Designing a nanobody against an NHE-RF2-like protein

The target was the Na(+)/H(+) exchange regulatory cofactor NHE-RF2-like protein of Oncorhynchus, or possibly one domain of it: MATVELLPRLCHMVKGELGYGFNLHSDRTRRGQFIRSVDPGSPAQHADLRSRDRLVEVNGVNIEALRHSEVVAFIRGGGDETRLLVVDAETDELFKRLGVTPTSTHVKV

The starting binder was a nanobody of 124 residues: QVQLQESGGGLEQAGDSLRLSCAASGLTSNIVLSGWFRQAPGKEREFVAYILTRDGSIYYTNSVKGRFTISRDNAKNTVYLQMNSLKPEDTAVYYCARVAKRRRGGETEFEAYWGQGTQVTVSS

Residues are numbered sequentially along each chain, not by an antibody scheme. All structures and binding changes came from a computational model that assessed predicted interfaces, and none was measured.

The site combined a helical face, carrying target Glu90, Glu93, Leu94, Arg97 and Leu98, with the target's C-terminal stretch from Val100 to Val109 and its N-terminal Leu6 and Leu7. The binder's CDR3 lay against the helix, CDR2 reached the N-terminal leucines, and framework residues met the end of the helix and the stretch beyond. Each variant carried an edit to the binder and was compared with its parent, the best design up to that point.

The Ile58Leu variant's predicted binding to the target paralleled the parent's. Neither isomer held a steady target contact from this CDR2 position, so moving the side chain's branch point seemingly had little to act on. The parent was kept.

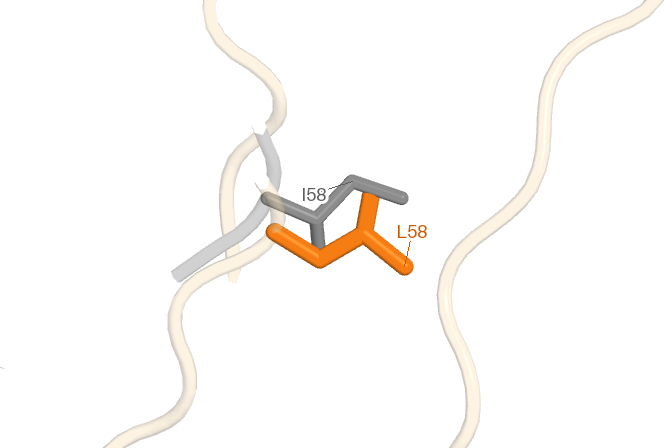
Ile58Leu is shown with the old side chain gray and the new one orange; target residues, blue in close-ups, are too distant to appear here. Dashes in these pictures mark polar contacts in a single prediction; only those that persist from model to model count as bonds in the text.

Seemingly, the Ala112Pro variant's modelled affinity was about the same as the parent's. In CDR3, alanine had only grazed target Arg97 and Leu98. Proline settled against Arg97, and binder Arg54 picked up target Val4, but the added contacts brought no clear benefit and the edit was dropped.

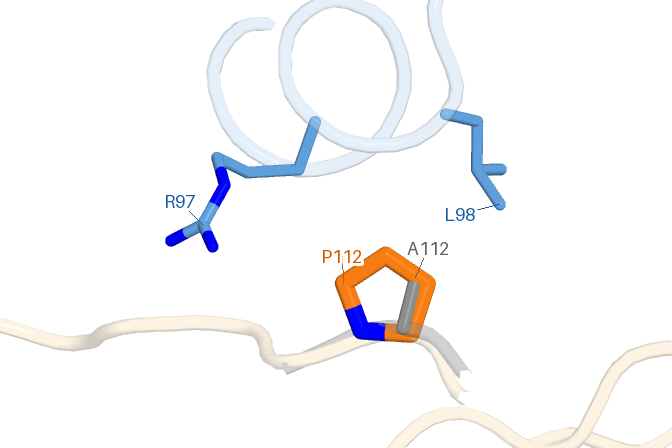
Ala112Pro is shown beside target Arg97 and Leu98.

In the presence of Leu52Ile, computed binding appeared diminished. This CDR2 leucine had brushed target Glu5 and Leu6, whereas isoleucine brushed only Leu6. The backbone hydrogen bond between binder Asn62 and target Thr105 also disappeared. Isoleucine branches closer to the backbone and may have shifted how this parent sat on the target. Leucine stayed.

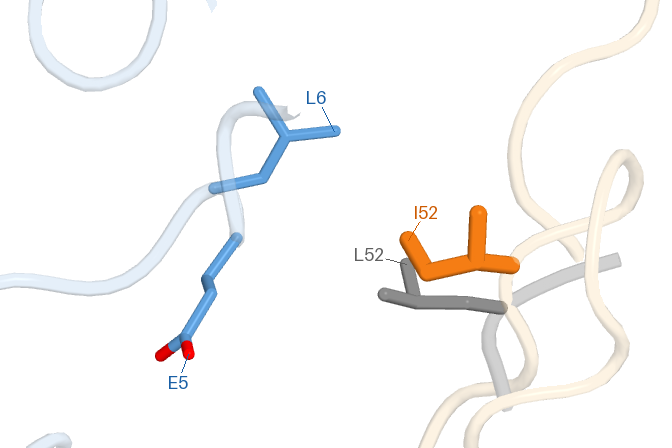
Leu52Ile is shown with target Glu5 and Leu6.

Consider Ser34Met. Relative to the parent, predicted affinity was neither clearly raised nor lowered, and the edit was set aside. Neither residue at this CDR1 position engaged the target steadily. Binder Val99 gained target Leu98 while binder Asn62 lost its bond to target Thr105, changes that may have offset each other.

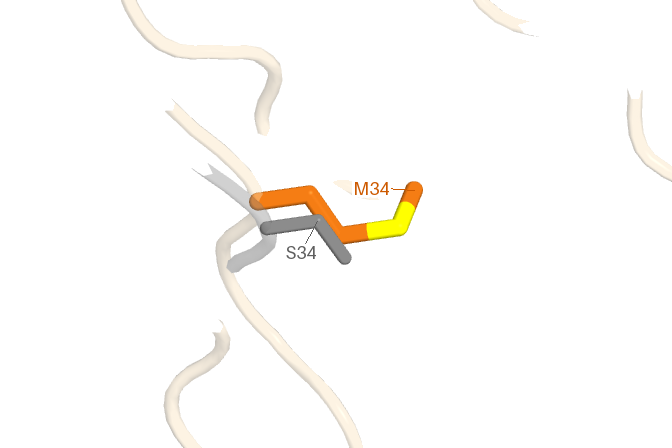
Ser34Met is shown with no target residue near enough to draw.

Leu33Phe made predicted binding far weaker and was rejected. The CDR1 leucine had only a light touch on target Leu94, yet with phenylalanine the binder could not be placed reliably. The larger, rigid ring may not have fitted the space beside the helix.

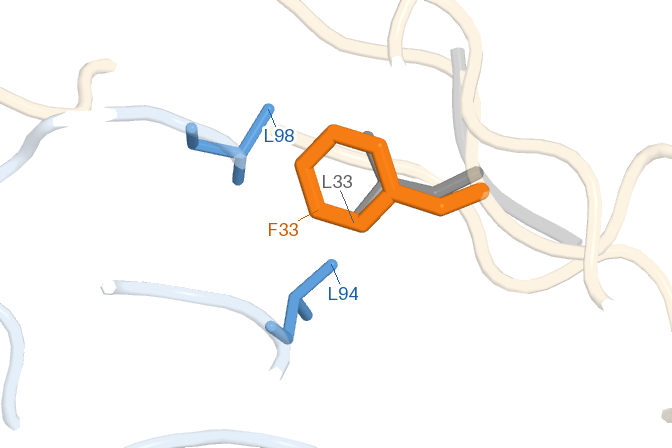
Leu33Phe is shown near target Leu94 and Leu98.

Modelled binding by the Tyr50Gly variant surpassed that of the parent. The CDR2 tyrosine had hydrogen-bonded to the backbone of target Leu6 and rested on Leu7, and glycine did neither. Elsewhere, binder Val32 gained target Leu6, binder Arg45 gained target Val100, and binder Phe47 moved from target His106 to Thr105. Binder Tyr59 lost target Lys108, and binder Asn62 lost its bond to target Thr105. Removing the ring plausibly let the surfaces settle into a better fit, worth more than the contacts given up. This variant became the parent.

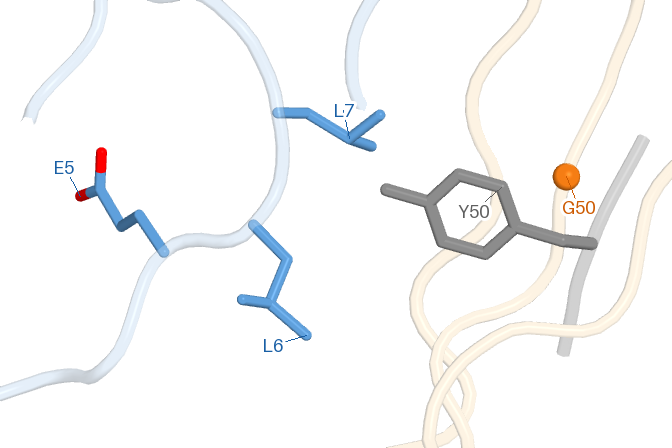
Tyr50Gly is shown with target Glu5, Leu6 and Leu7.

The Phe110Lys variant underperformed the parent in predicted binding by a wide margin. From CDR3, phenylalanine had nestled among target Leu6, Glu90, Glu93, Leu94 and Arg97, with a backbone hydrogen bond to Arg97. Lysine left no dependable model of the complex. The nearby glutamates might suggest a place for a positive charge, but the leucines and the carbon stems of the charged residues probably formed a seat for a nonpolar ring. Phenylalanine was retained.

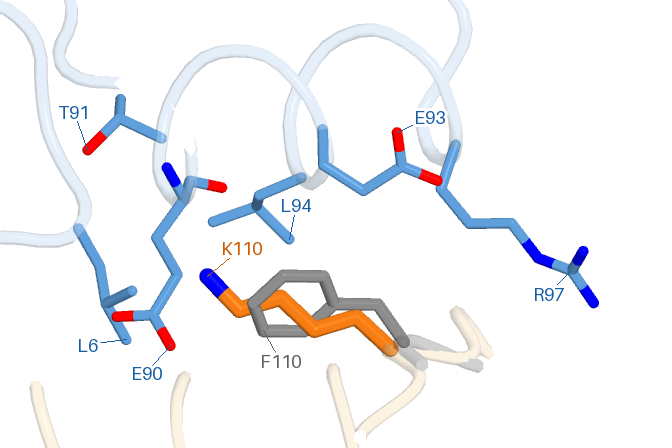
Phe110Lys is overlaid on the parent's pose, with target Leu6, Glu90, Thr91, Glu93, Leu94 and Arg97.

Seemingly, the computed affinity of Leu52Ile, now made on the Gly50 parent, was about the same as that parent's. Leucine had leaned on target Leu6, and isoleucine leaned on Leu7 instead, apparently an even exchange of nonpolar contacts. The edit was not kept, but it showed that the earlier penalty depended on the surrounding design.

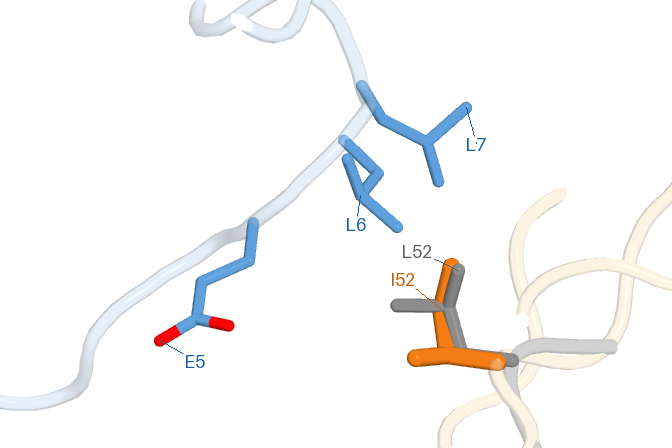
Leu52Ile is shown with target Glu5, Leu6 and Leu7.

In the presence of Thr108Val, predicted binding appeared unaffected. This CDR3 threonine had hydrogen-bonded to target Glu90 in the starting design, but in the current parent it merely skimmed that residue, as did valine. Swapping its hydroxyl for a methyl therefore probably cost little. The parent stood.

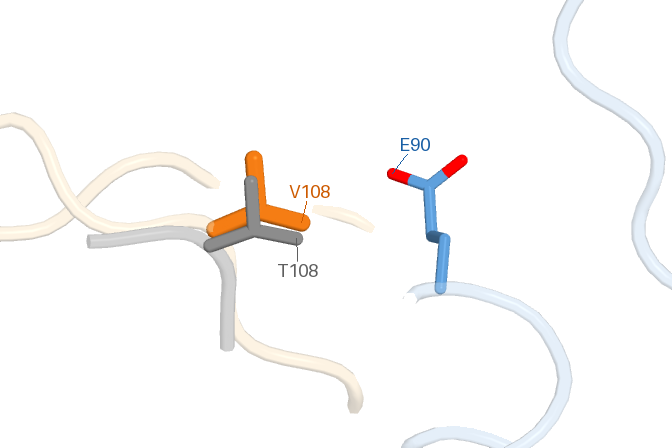
Thr108Val is shown next to target Glu90.

Consider Leu52Arg. Relative to the parent, modelled affinity was sharply lowered. Leucine had rested against target Leu6, while the arginine variant had no trustworthy bound arrangement. Since this parent tolerated isoleucine, the likely trouble was a long, charged side chain on a nonpolar patch. The edit was discarded.

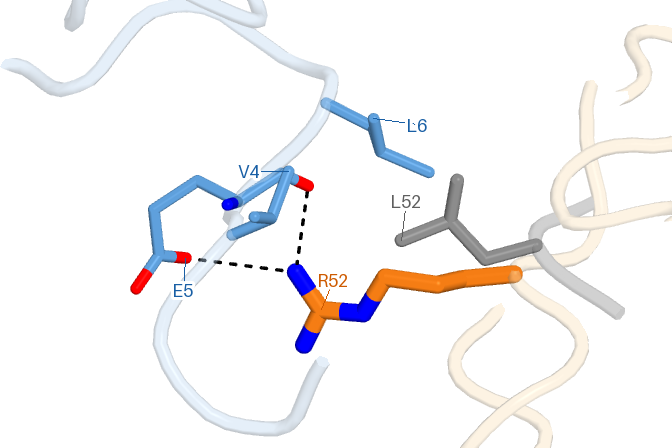
Leu52Arg is shown with target Val4, Glu5 and Leu6.

Tyr59Ala made predicted binding stronger. The CDR2 tyrosine had lain against target Leu7 and Val107. Alanine kept only Leu7, while binder Val99 gained target Leu98. As at binder position 50, trimming an aromatic side chain may have allowed a closer fit elsewhere. Tyr50Gly/Tyr59Ala became the parent.

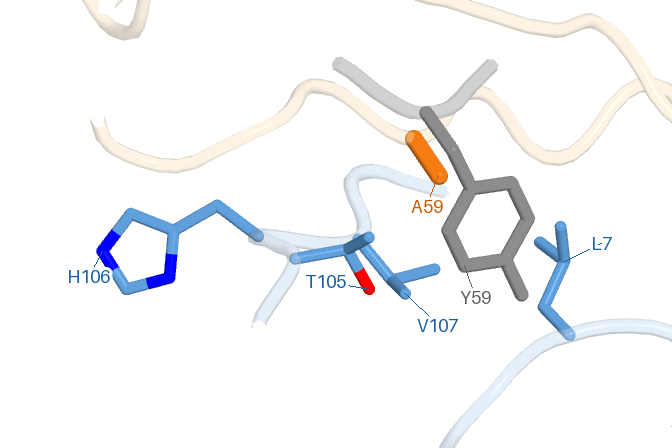
Tyr59Ala is shown with target Leu7, Thr105, His106 and Val107.

Computed binding by the Ser57Gly variant trailed that of the parent. Serine in CDR2 had lightly touched target Lys108 and Val109, and glycine grazed only Lys108, although binder Leu52 gained contact with target Leu6. Glycine's flexibility may have loosened the loop beside the target's C-terminal strand. Serine stayed.

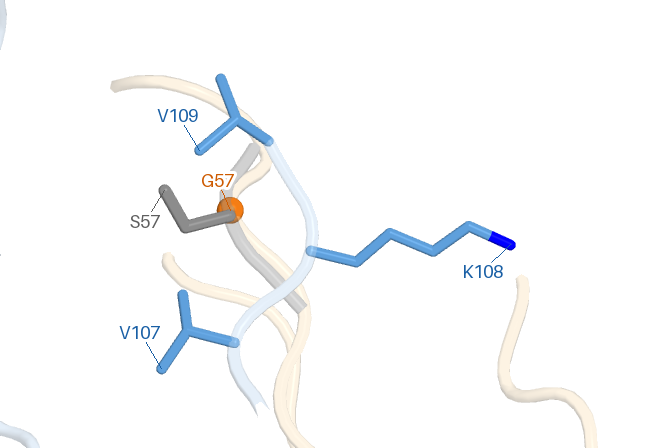
Ser57Gly is shown beside target Val107, Lys108 and Val109.

The Leu33Val variant's predicted binding fell far below the parent's. Leucine had sat at the fringe of target Leu7, Leu94 and Leu98, whereas valine pressed on Leu94. Binder Phe47 slid from target Thr105 to His106, and binder Leu52 and Ser57 gained target Leu6 and Lys108, respectively. However, binder Ala59 lost target Leu7, and binder Ile58 lost a backbone hydrogen bond that it had by then formed with target Lys108. With both a larger and a smaller replacement faring badly, leucine's particular shape probably helped align the interface, and it was retained.

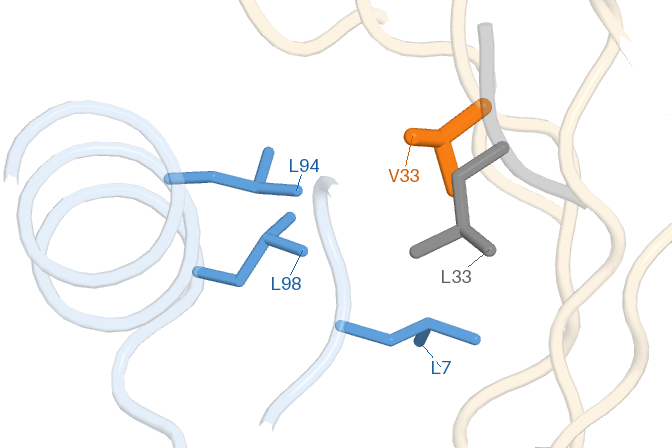
Leu33Val is shown with target Leu7, Leu94 and Leu98.

Seemingly, the modelled affinity of Ile58Leu, made this time on Tyr50Gly/Tyr59Ala, was higher than the parent's. Both residues formed the same backbone hydrogen bond with target Lys108, so the contacts did not explain the gain. The position had lacked steady target contact when the edit was neutral, and side-chain shape may have mattered only once its backbone was paired. The edit was carried forward.

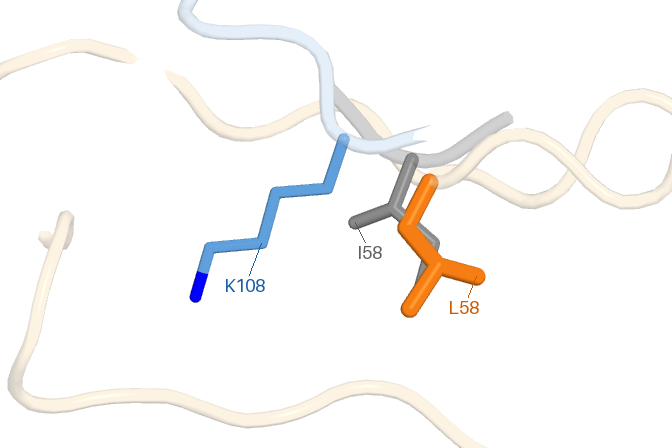
Ile58Leu is shown next to target Lys108.

In the presence of Ala112Pro, the new parent's predicted binding appeared unaffected. Proline again replaced alanine's glancing contacts with target Arg97 and Leu98 by a firmer one with Arg97, while binder Val99 lost target Leu98. Neutral in both settings, the edit was left out.

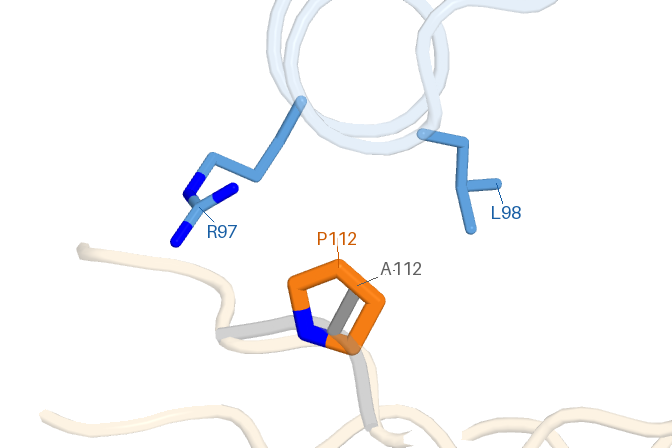
Ala112Pro is shown with target Arg97 and Leu98.

Consider Ser57Ala. Relative to the parent, computed affinity was essentially unchanged, and the edit was not adopted. Alanine skirted target Val107, Lys108 and Val109 just as serine had, though binder Arg45 lost target Val100. Together with the glycine result, this suggested that having a side chain mattered more than having the hydroxyl.

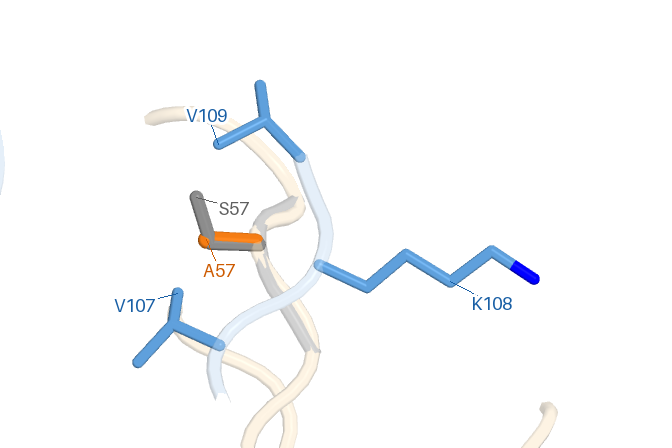
Ser57Ala is shown with target Val107, Lys108 and Val109.

Asp55Phe made predicted binding no different to speak of. The CDR2 aspartate had no lasting target contact, whereas phenylalanine lay against target Thr3 and Glu5, and binder Arg45 lost target Val100. A ring on this polar end of the chain perhaps buried too little nonpolar surface to help. The parent was kept.

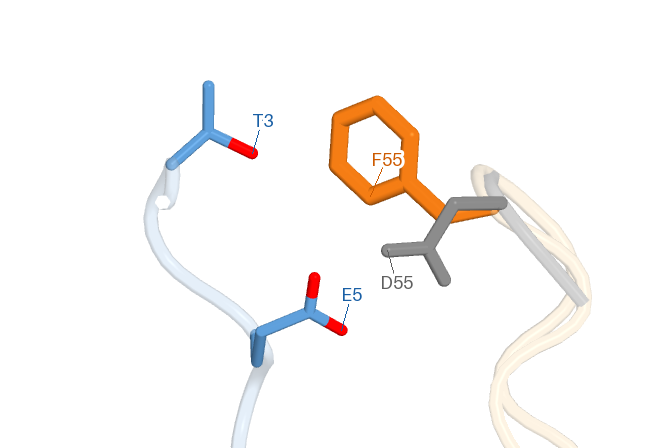
Asp55Phe is shown beside target Thr3 and Glu5.

The best design overall was Tyr50Gly/Ile58Leu/Tyr59Ala, which had a confidently modelled interface and was predicted to bind far better than the starting nanobody: QVQLQESGGGLEQAGDSLRLSCAASGLTSNIVLSGWFRQAPGKEREFVAGILTRDGSLAYTNSVKGRFTISRDNAKNTVYLQMNSLKPEDTAVYYCARVAKRRRGGETEFEAYWGQGTQVTVSS

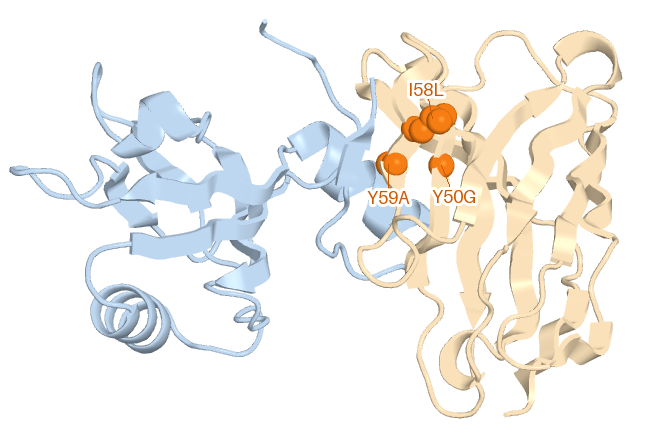
The final complex is shown with the target pale blue, the binder pale orange and the side chains that differ from the start as orange spheres.

At the target helix, the predictions favored a nonpolar core with charged partners at its edge. Binder Phe110 bridged the helix and target Leu6, while binder Phe37, Val99 and Trp114 together covered target Leu94, Leu98 and Val100. Binder Lys101 and Glu111 formed salt bridges with target Glu90 and Arg97, respectively. Of these binder residues only Phe110 was edited, so the roles of the others rested on modelled contacts alone. Nearby, binder position 33 strongly preferred leucine despite its faint contacts.

In CDR2, the predictions favored small residues, glycine at 50 and alanine at 59, along with a nonpolar residue at 52 facing the target's N-terminal leucines, serine or alanine at 57, and leucine at 58. In the final arrangement, the backbones of binder Leu58 and Tyr60 paired with those of target Lys108 and His106. The predictions argued against a positive charge at binder position 52 or 110, resizing Leu33, glycine at 57 and tyrosine at 50 or 59. Extra contacts from binder positions 55 and 112 earned no clear gain, whereas removing bulk at 50 and 59 did.